Scientist: A phenylalanine sits in a loop near an arginine-bearing helical stretch of our target, an M67 family metallopeptidase from a Rhodospirillaceae bacterium.

The target sequence is: MIQLDKFQFEQIEQAARAAYPAECCGLLVGKRTAETVTLSRIVPSVNLLADQGNDRFEIDPQIRINLERELRGSDDSIVGHYHSHPDHPAQPSETDLEQAFEPDLIWLIVSVRDDEATDVKAHMIDPATGTFVEISCQVK

The starting binder, a nanobody numbered sequentially along its chain, is: QVQLQESGGGLVQAGGSLRLSCAASGSSISNAYAGWYRQAPGKQREFVAISYRDYIYYAGSVKGRFTISRDNAKNTVYLQMNSLEPEDTAVYYCNVLGPGGDYWGQGTQVTVSA

The predicted pose of the binder on its target:
């Protein structure tokens, strides 16, 4: 399961509302324990594909690489990423599956409608099937 | 200790091609971010291309002209630069970022004449 606090949850919702009708995106930083991932930071990214449609995203690789450099030697790591689905459910698309090169990462998806976030769901690749499964998302 | 040895720079006319190589020693690049940055005189160092497993990204200014690749058996990352323009003139740096550290080459000069 994934755990985040109310402030982190609100950051993601606000980013989704601000980007509407385009997709927002960013990186999730935290710690992995046995069955739980706990977030410590939300790191926004420009969506490099925002001008090509409202149904796709690409995180800026410079933001990701700079974050990897920053996190070296700490207990925190990149544990996933988030993006929004304007006017669509908080479920992975076929495009999302085609881009799931890192099966250990958590995908946090925010459904947003009319500049109002309506749903947040977490997903990851099931190693047995190679497809997304929903995982528990707990706001503390 | 990881060491990076760059080669393949030089002088080329506009429209030409060069292939840069970066051979790593001291650690495998298989699970590392490996890529290229460049710095033109008077400018900040800028991202060119990065490779990590199947994940490959290019700066917009080089997309379609430059191709990054790697040969894990030789522990080497390459940058094929086609359709070179004078604006590509810079010192090109290899970067390897992995579990063991963040390593940079000394740079190789690429000069593109009109």
């Amino acid at each position: 399961m994934i755990q985040l606090d109310k402030f982190q949850f609100e950051q993601i919702e606000q980013a989704a509302r601000a980007a509407y009708p385009a997709e927002c995106c960013g990186l999730l930083v935290g710690k992995r324990t046995a069955e739980t991932v706990t977030l410590s930071r939300i790191v926004p990214s420009v969506n490099l594909l925002a001008d090509q449609g409202n149904d796709r995203f690409e995180i800026d690789p410079q933001i990701r690489i700079n974050l990897e450099r920053e996190l070296r030697g700490s207990d925190d790591s990149i544990v996933g990423h988030y993006h929004s689905h304007p006017d669509h459910p908080a479920q992975p698309s076929e495009t999302d599956l085609e881009q799931a090169f890192e099966p250990d990462l958590i995908w946090l998806i925010v459904s947003v409608r009319d500049d109002e976030a309506t749903d947040v769901k977490a997903h990851m690749i099931d190693p047995a099937t190679g497809t997304f499964v929903e995982i528990s998302c707990q706001v503390k | 200790q990881v060491q990076l040895q760059e080669s393949g720079g030089g002088l080329v006319q506009a429209g030409g091609s060069l292939r840069l190589s970066c051979a790593a020693s001291g650690s495998s690049i298989s699970n590392a971010y490996a890529g290229w940055y460049r710095q033109a005189p008077g400018k900040q160092r800028e991202f060119v291309a990065i490779s990590y497993r199947d994940y490959i990204y290019y700066a917009g200014s080089v997309k379609g002209r430059f191709t990054i690749s790697r040969d894990n058996a030789k522990n080497t990352v390459y940058l094929q630069m086609n359709s070179l323009e004078p604006e590509d003139t810079a010192v090109y740096y290899c970067n390897v970022l992995g579990p063991g550290g963040d390593y940079w080459g000394q740079g190789t000069q690429v000069t593109v004449s009109a």

Colleague: All structures and binding effects here are computed, not measured, and may be mistaken.

Scientist: The starting binder has no reliable placement, so its contacts are unknown. Does Y33R, in CDR1, reduce its affinity?

Colleague: Yes, predicted affinity decreases. This candidate can't be placed reliably either, so contacts offer no explanation.

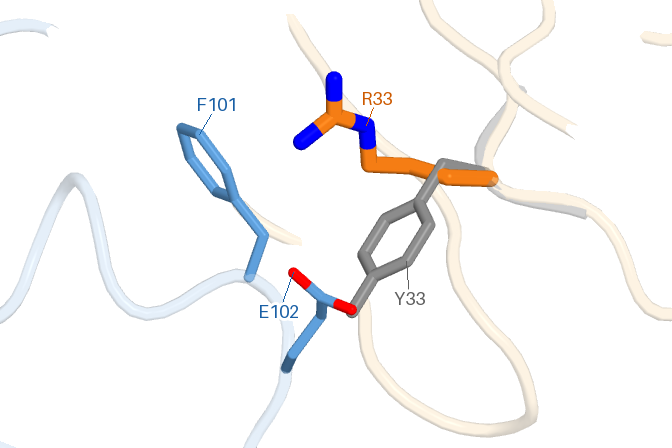
Y33R near target F101 and E102, with the old binder laid onto the new pose (old side chain gray, new orange, target residues blue). These views use one predicted model apiece and draw its polar contacts as dashes; some don't hold up in repeat predictions, and the text doesn't count them.

Scientist: True or false: Y33A+Y57H, in CDR1 and CDR2, strengthens binding.

Colleague: False; modelled binding gets weaker. The pose stays uncertain, and neither swap can be blamed individually.

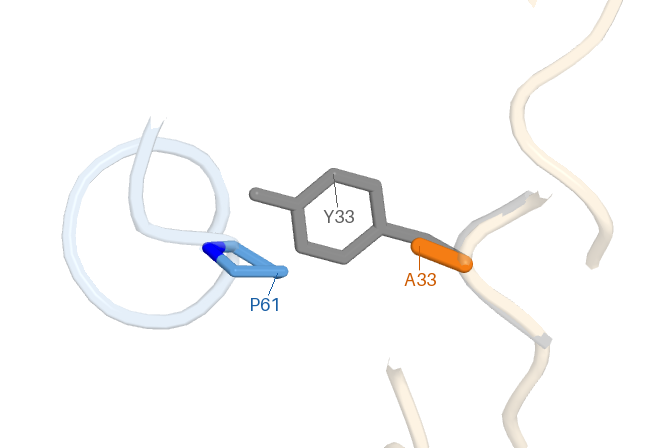
Y33A near target P61, with the old binder laid onto the new pose.

Scientist: Does D102R, a charge reversal in CDR3, compromise recognition?

Colleague: Yes, predicted recognition suffers, with no dependable structure to say why.

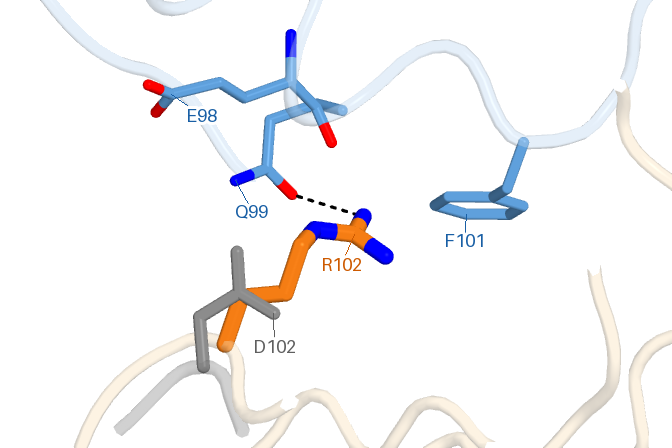
D102R near target E98, Q99 and F101, with the old binder laid onto the new pose.

Scientist: Summarise the consequence of I50L+Y55D, both in CDR2.

Colleague: Reduced binding is predicted, and placement remains unresolved. The starting design is still the parent sequence.

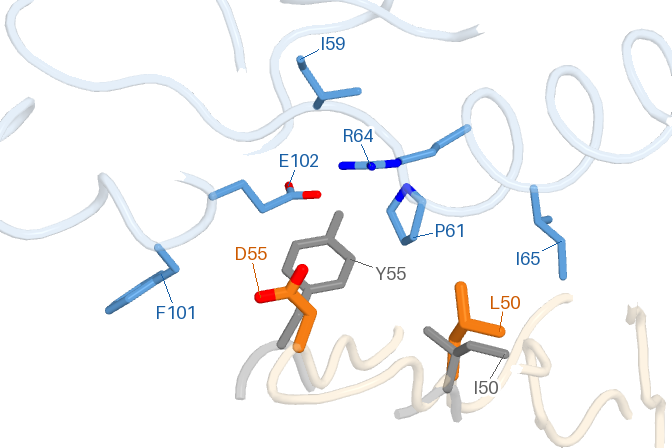
I50L+Y55D with target I59, P61, R64, I65, F101 and E102.

Scientist: What does I50M do to binding?

Colleague: It greatly strengthens predicted binding and becomes the parent sequence. A credible pose appears, with binder M50 against target I65. Flexible, unbranched methionine may fit that hydrophobic spot on the helix better than branched isoleucine.

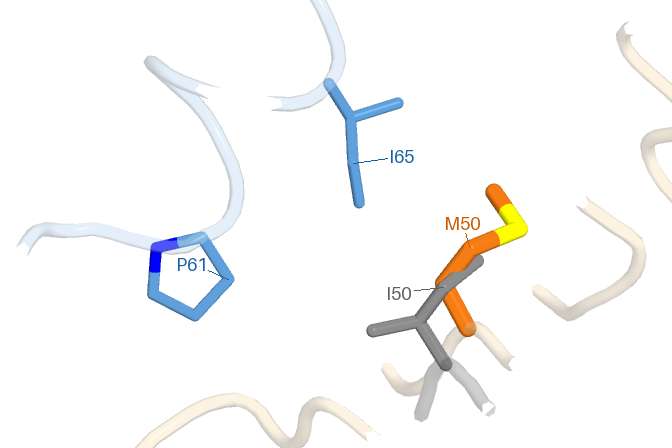
I50M with target P61 and I65.

Scientist: CDR3's G101 only grazes target R72. Does G101S reduce affinity?

Colleague: Yes, computed affinity falls. The serine's backbone hydrogen-bonds to R72, but binder D102 loses its packing against target R69, which may outweigh the gain.

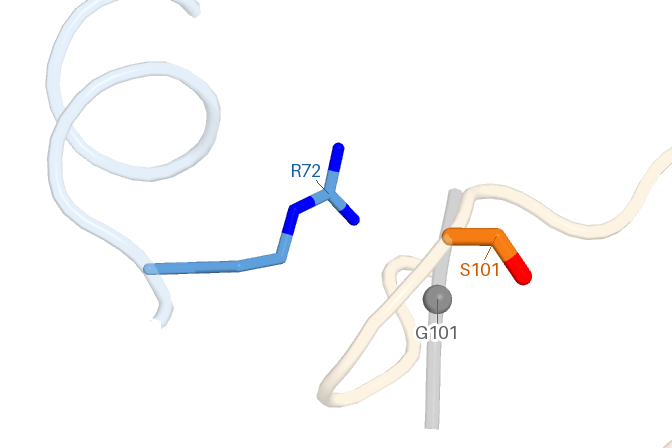
G101S with target R72.

Scientist: Binder Y33 rests against target I65 and E68. True or false: Y33I strengthens binding.

Colleague: False; predicted binding gets far weaker, and the pose becomes uncertain. Isoleucine probably can't replace the broad ring lying against the helix.

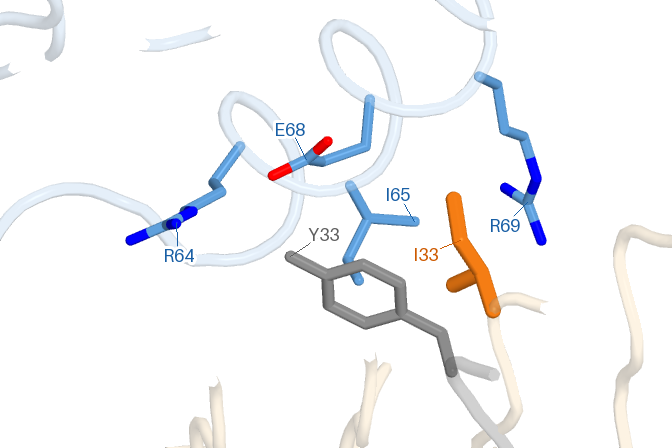
Y33I with target R64, I65, E68 and R69.

Scientist: Framework N95 hydrogen-bonds to target R69. Does N95M compromise recognition?

Colleague: Yes, severely in the prediction, which no longer settles on a placement. Methionine lacks the amide oxygen that can accept arginine's hydrogen bond, a likely cause.

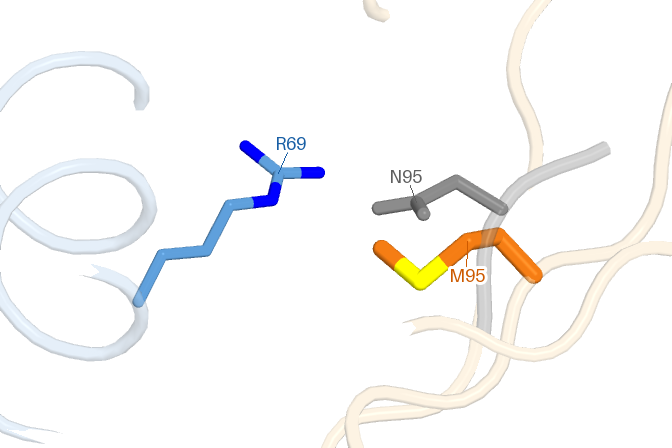
N95M with target R69.

Scientist: Binder Y55 contacts target F101 and E102, and hydrogen-bonds to F101's backbone. Summarise the consequence of Y55K.

Colleague: Essentially unaltered binding is predicted. Lysine keeps only the F101 contact, where its long hydrocarbon stem may suffice. The parent sequence still carries just I50M.

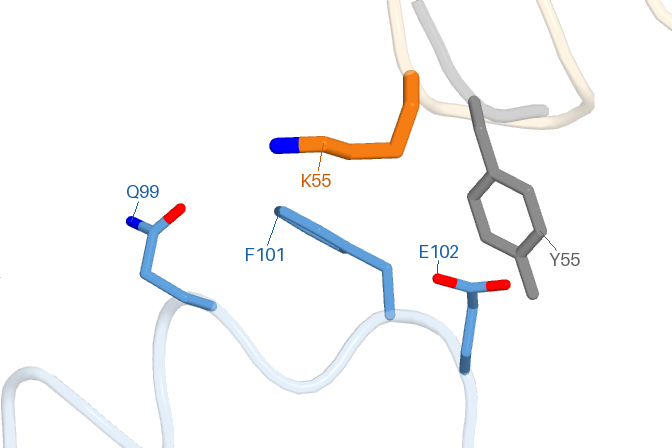
Y55K with target Q99, F101 and E102.

Scientist: Binder G100 and G101 both brush target R72. What does G100S+G101S do?

Colleague: It strengthens modelled binding, and both swaps join the parent sequence. S100 still only brushes R72, while S101's backbone hydrogen-bonds to it and binder D102 gains a salt bridge with it. Binder Y33 and L97 lose packing against target I65 and E68, respectively. Since G101S alone fares worse, the serines may together shape the loop for that salt bridge, though G100S alone is untested.

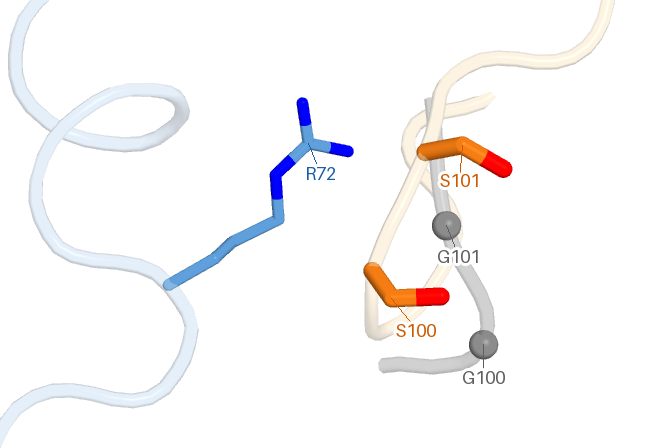
G100S+G101S with target R72.

Scientist: Binder N95 still hydrogen-bonds to target R69. Does N95M reduce affinity in this background?

Colleague: Yes, expected affinity drops. Methionine scarcely reaches target I65 and R69, and binder Y37 also loses its hydrogen bond to R69. Binder Y33 and L97 recover their packing, which apparently can't make up for the arginine's lost polar partners.

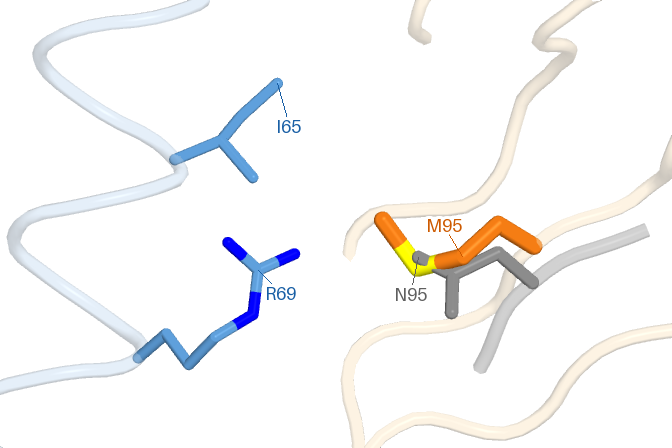
N95M with target I65 and R69.

Scientist: Binder Y57 lies against target P61. True or false: Y57P strengthens binding.

Colleague: True, predicted binding improves greatly, and the parent sequence takes the swap. Proline keeps the P61 contact, while binder Y33, D54 and Y55 gain packing against target I65, F101 and R64, respectively. Its ring restricts the backbone, perhaps holding CDR2 in a shape that seats its neighbors better.

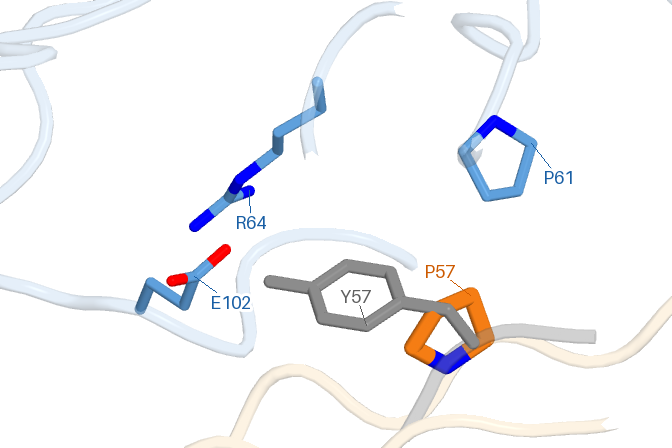
Y57P with target P61, R64 and E102.

Scientist: Binder Y55 now meets target R64 and E102, while binder S100 skims target R72. Does Y55R+S100D compromise recognition?

Colleague: Yes, computed recognition is badly compromised. R55 touches E102 but brings positive charge close to R64, and D100 hardly engages R72. Binder Y37 and S101 lose their hydrogen bonds to target R69 and R72, and binder F47 leaves target Q62. Repulsion is plausible, but neither swap is isolated.

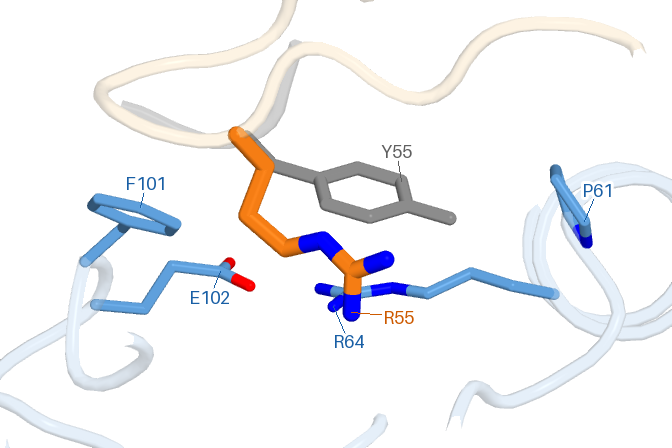
Y55R with target P61, R64, F101 and E102.

Scientist: Starting from that same tyrosine against target R64 and E102, summarise the consequence of Y55K.

Colleague: Sharply reduced binding is predicted. Lysine touches target F101 instead of those two. The swap is tolerated in the earlier background, so the tyrosine probably matters more once it lies against R64, where a positive side chain is a poor substitute.

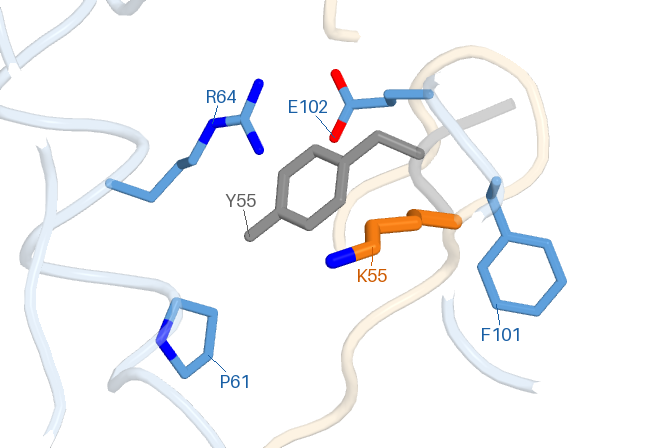
Y55K with target P61, R64, F101 and E102.

Scientist: Binder P57 sits against target P61. What does P57N do?

Colleague: It greatly weakens predicted binding. Asparagine keeps that contact and hydrogen-bonds to target E58, and binder Y33 gains packing against target R64, but binder Y37 loses its bond to target R69. That loss and a looser backbone may cost more than the new contacts repay.

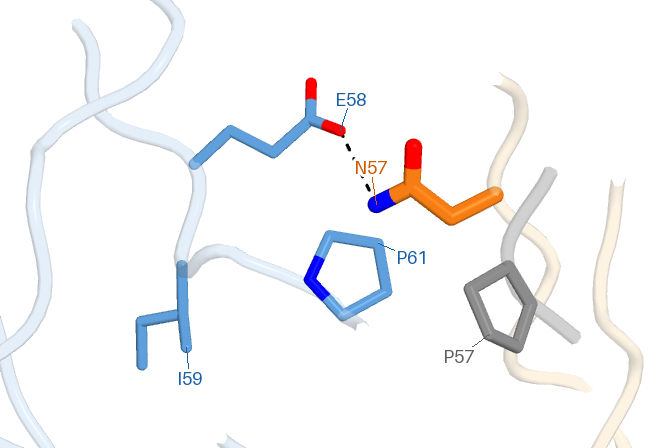
P57N with target E58, I59 and P61.

Scientist: Which candidate comes out best overall?

Colleague: The one carrying I50M+Y57P+G100S+G101S, which has a confidently modelled interface and is predicted to bind far better than the start.

Its sequence is: QVQLQESGGGLVQAGGSLRLSCAASGSSISNAYAGWYRQAPGKQREFVAMSYRDYIPYAGSVKGRFTISRDNAKNTVYLQMNSLEPEDTAVYYCNVLGPSSDYWGQGTQVTVSA

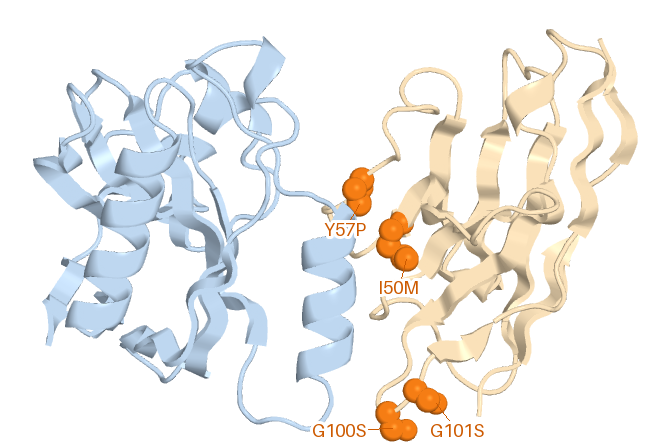
The whole final complex, target pale blue and binder pale orange, with side chains that differ from the start as orange spheres.

Scientist: What does this target want from a binder?

Colleague: The predictions favor hydrophobic cover for target P61 and I65. Binder P57 meets the first, Y33, M50 and L97 meet the second, and F47 spans both. Position 50 suits methionine, 57 a rigid proline, and 33 a tyrosine, which also hydrogen-bonds to target R64.

They also favor partners for the target's arginines. R69 takes hydrogen bonds from binder Y37 and N95, R72 bonds to the backbone of binder G98 and S101, and the binder's acidic D102 forms salt bridges with both. Target R64 suits an aromatic ring at binder position 55. Elsewhere, binder D54 rests against target F101, and binder K63 pairs with target E58.

In the binder, the predictions argue against replacing Y33, putting methionine at 95, reversing the charge at 102, taking G101S without G100S, or placing a positive charge at 55 once P57 is present.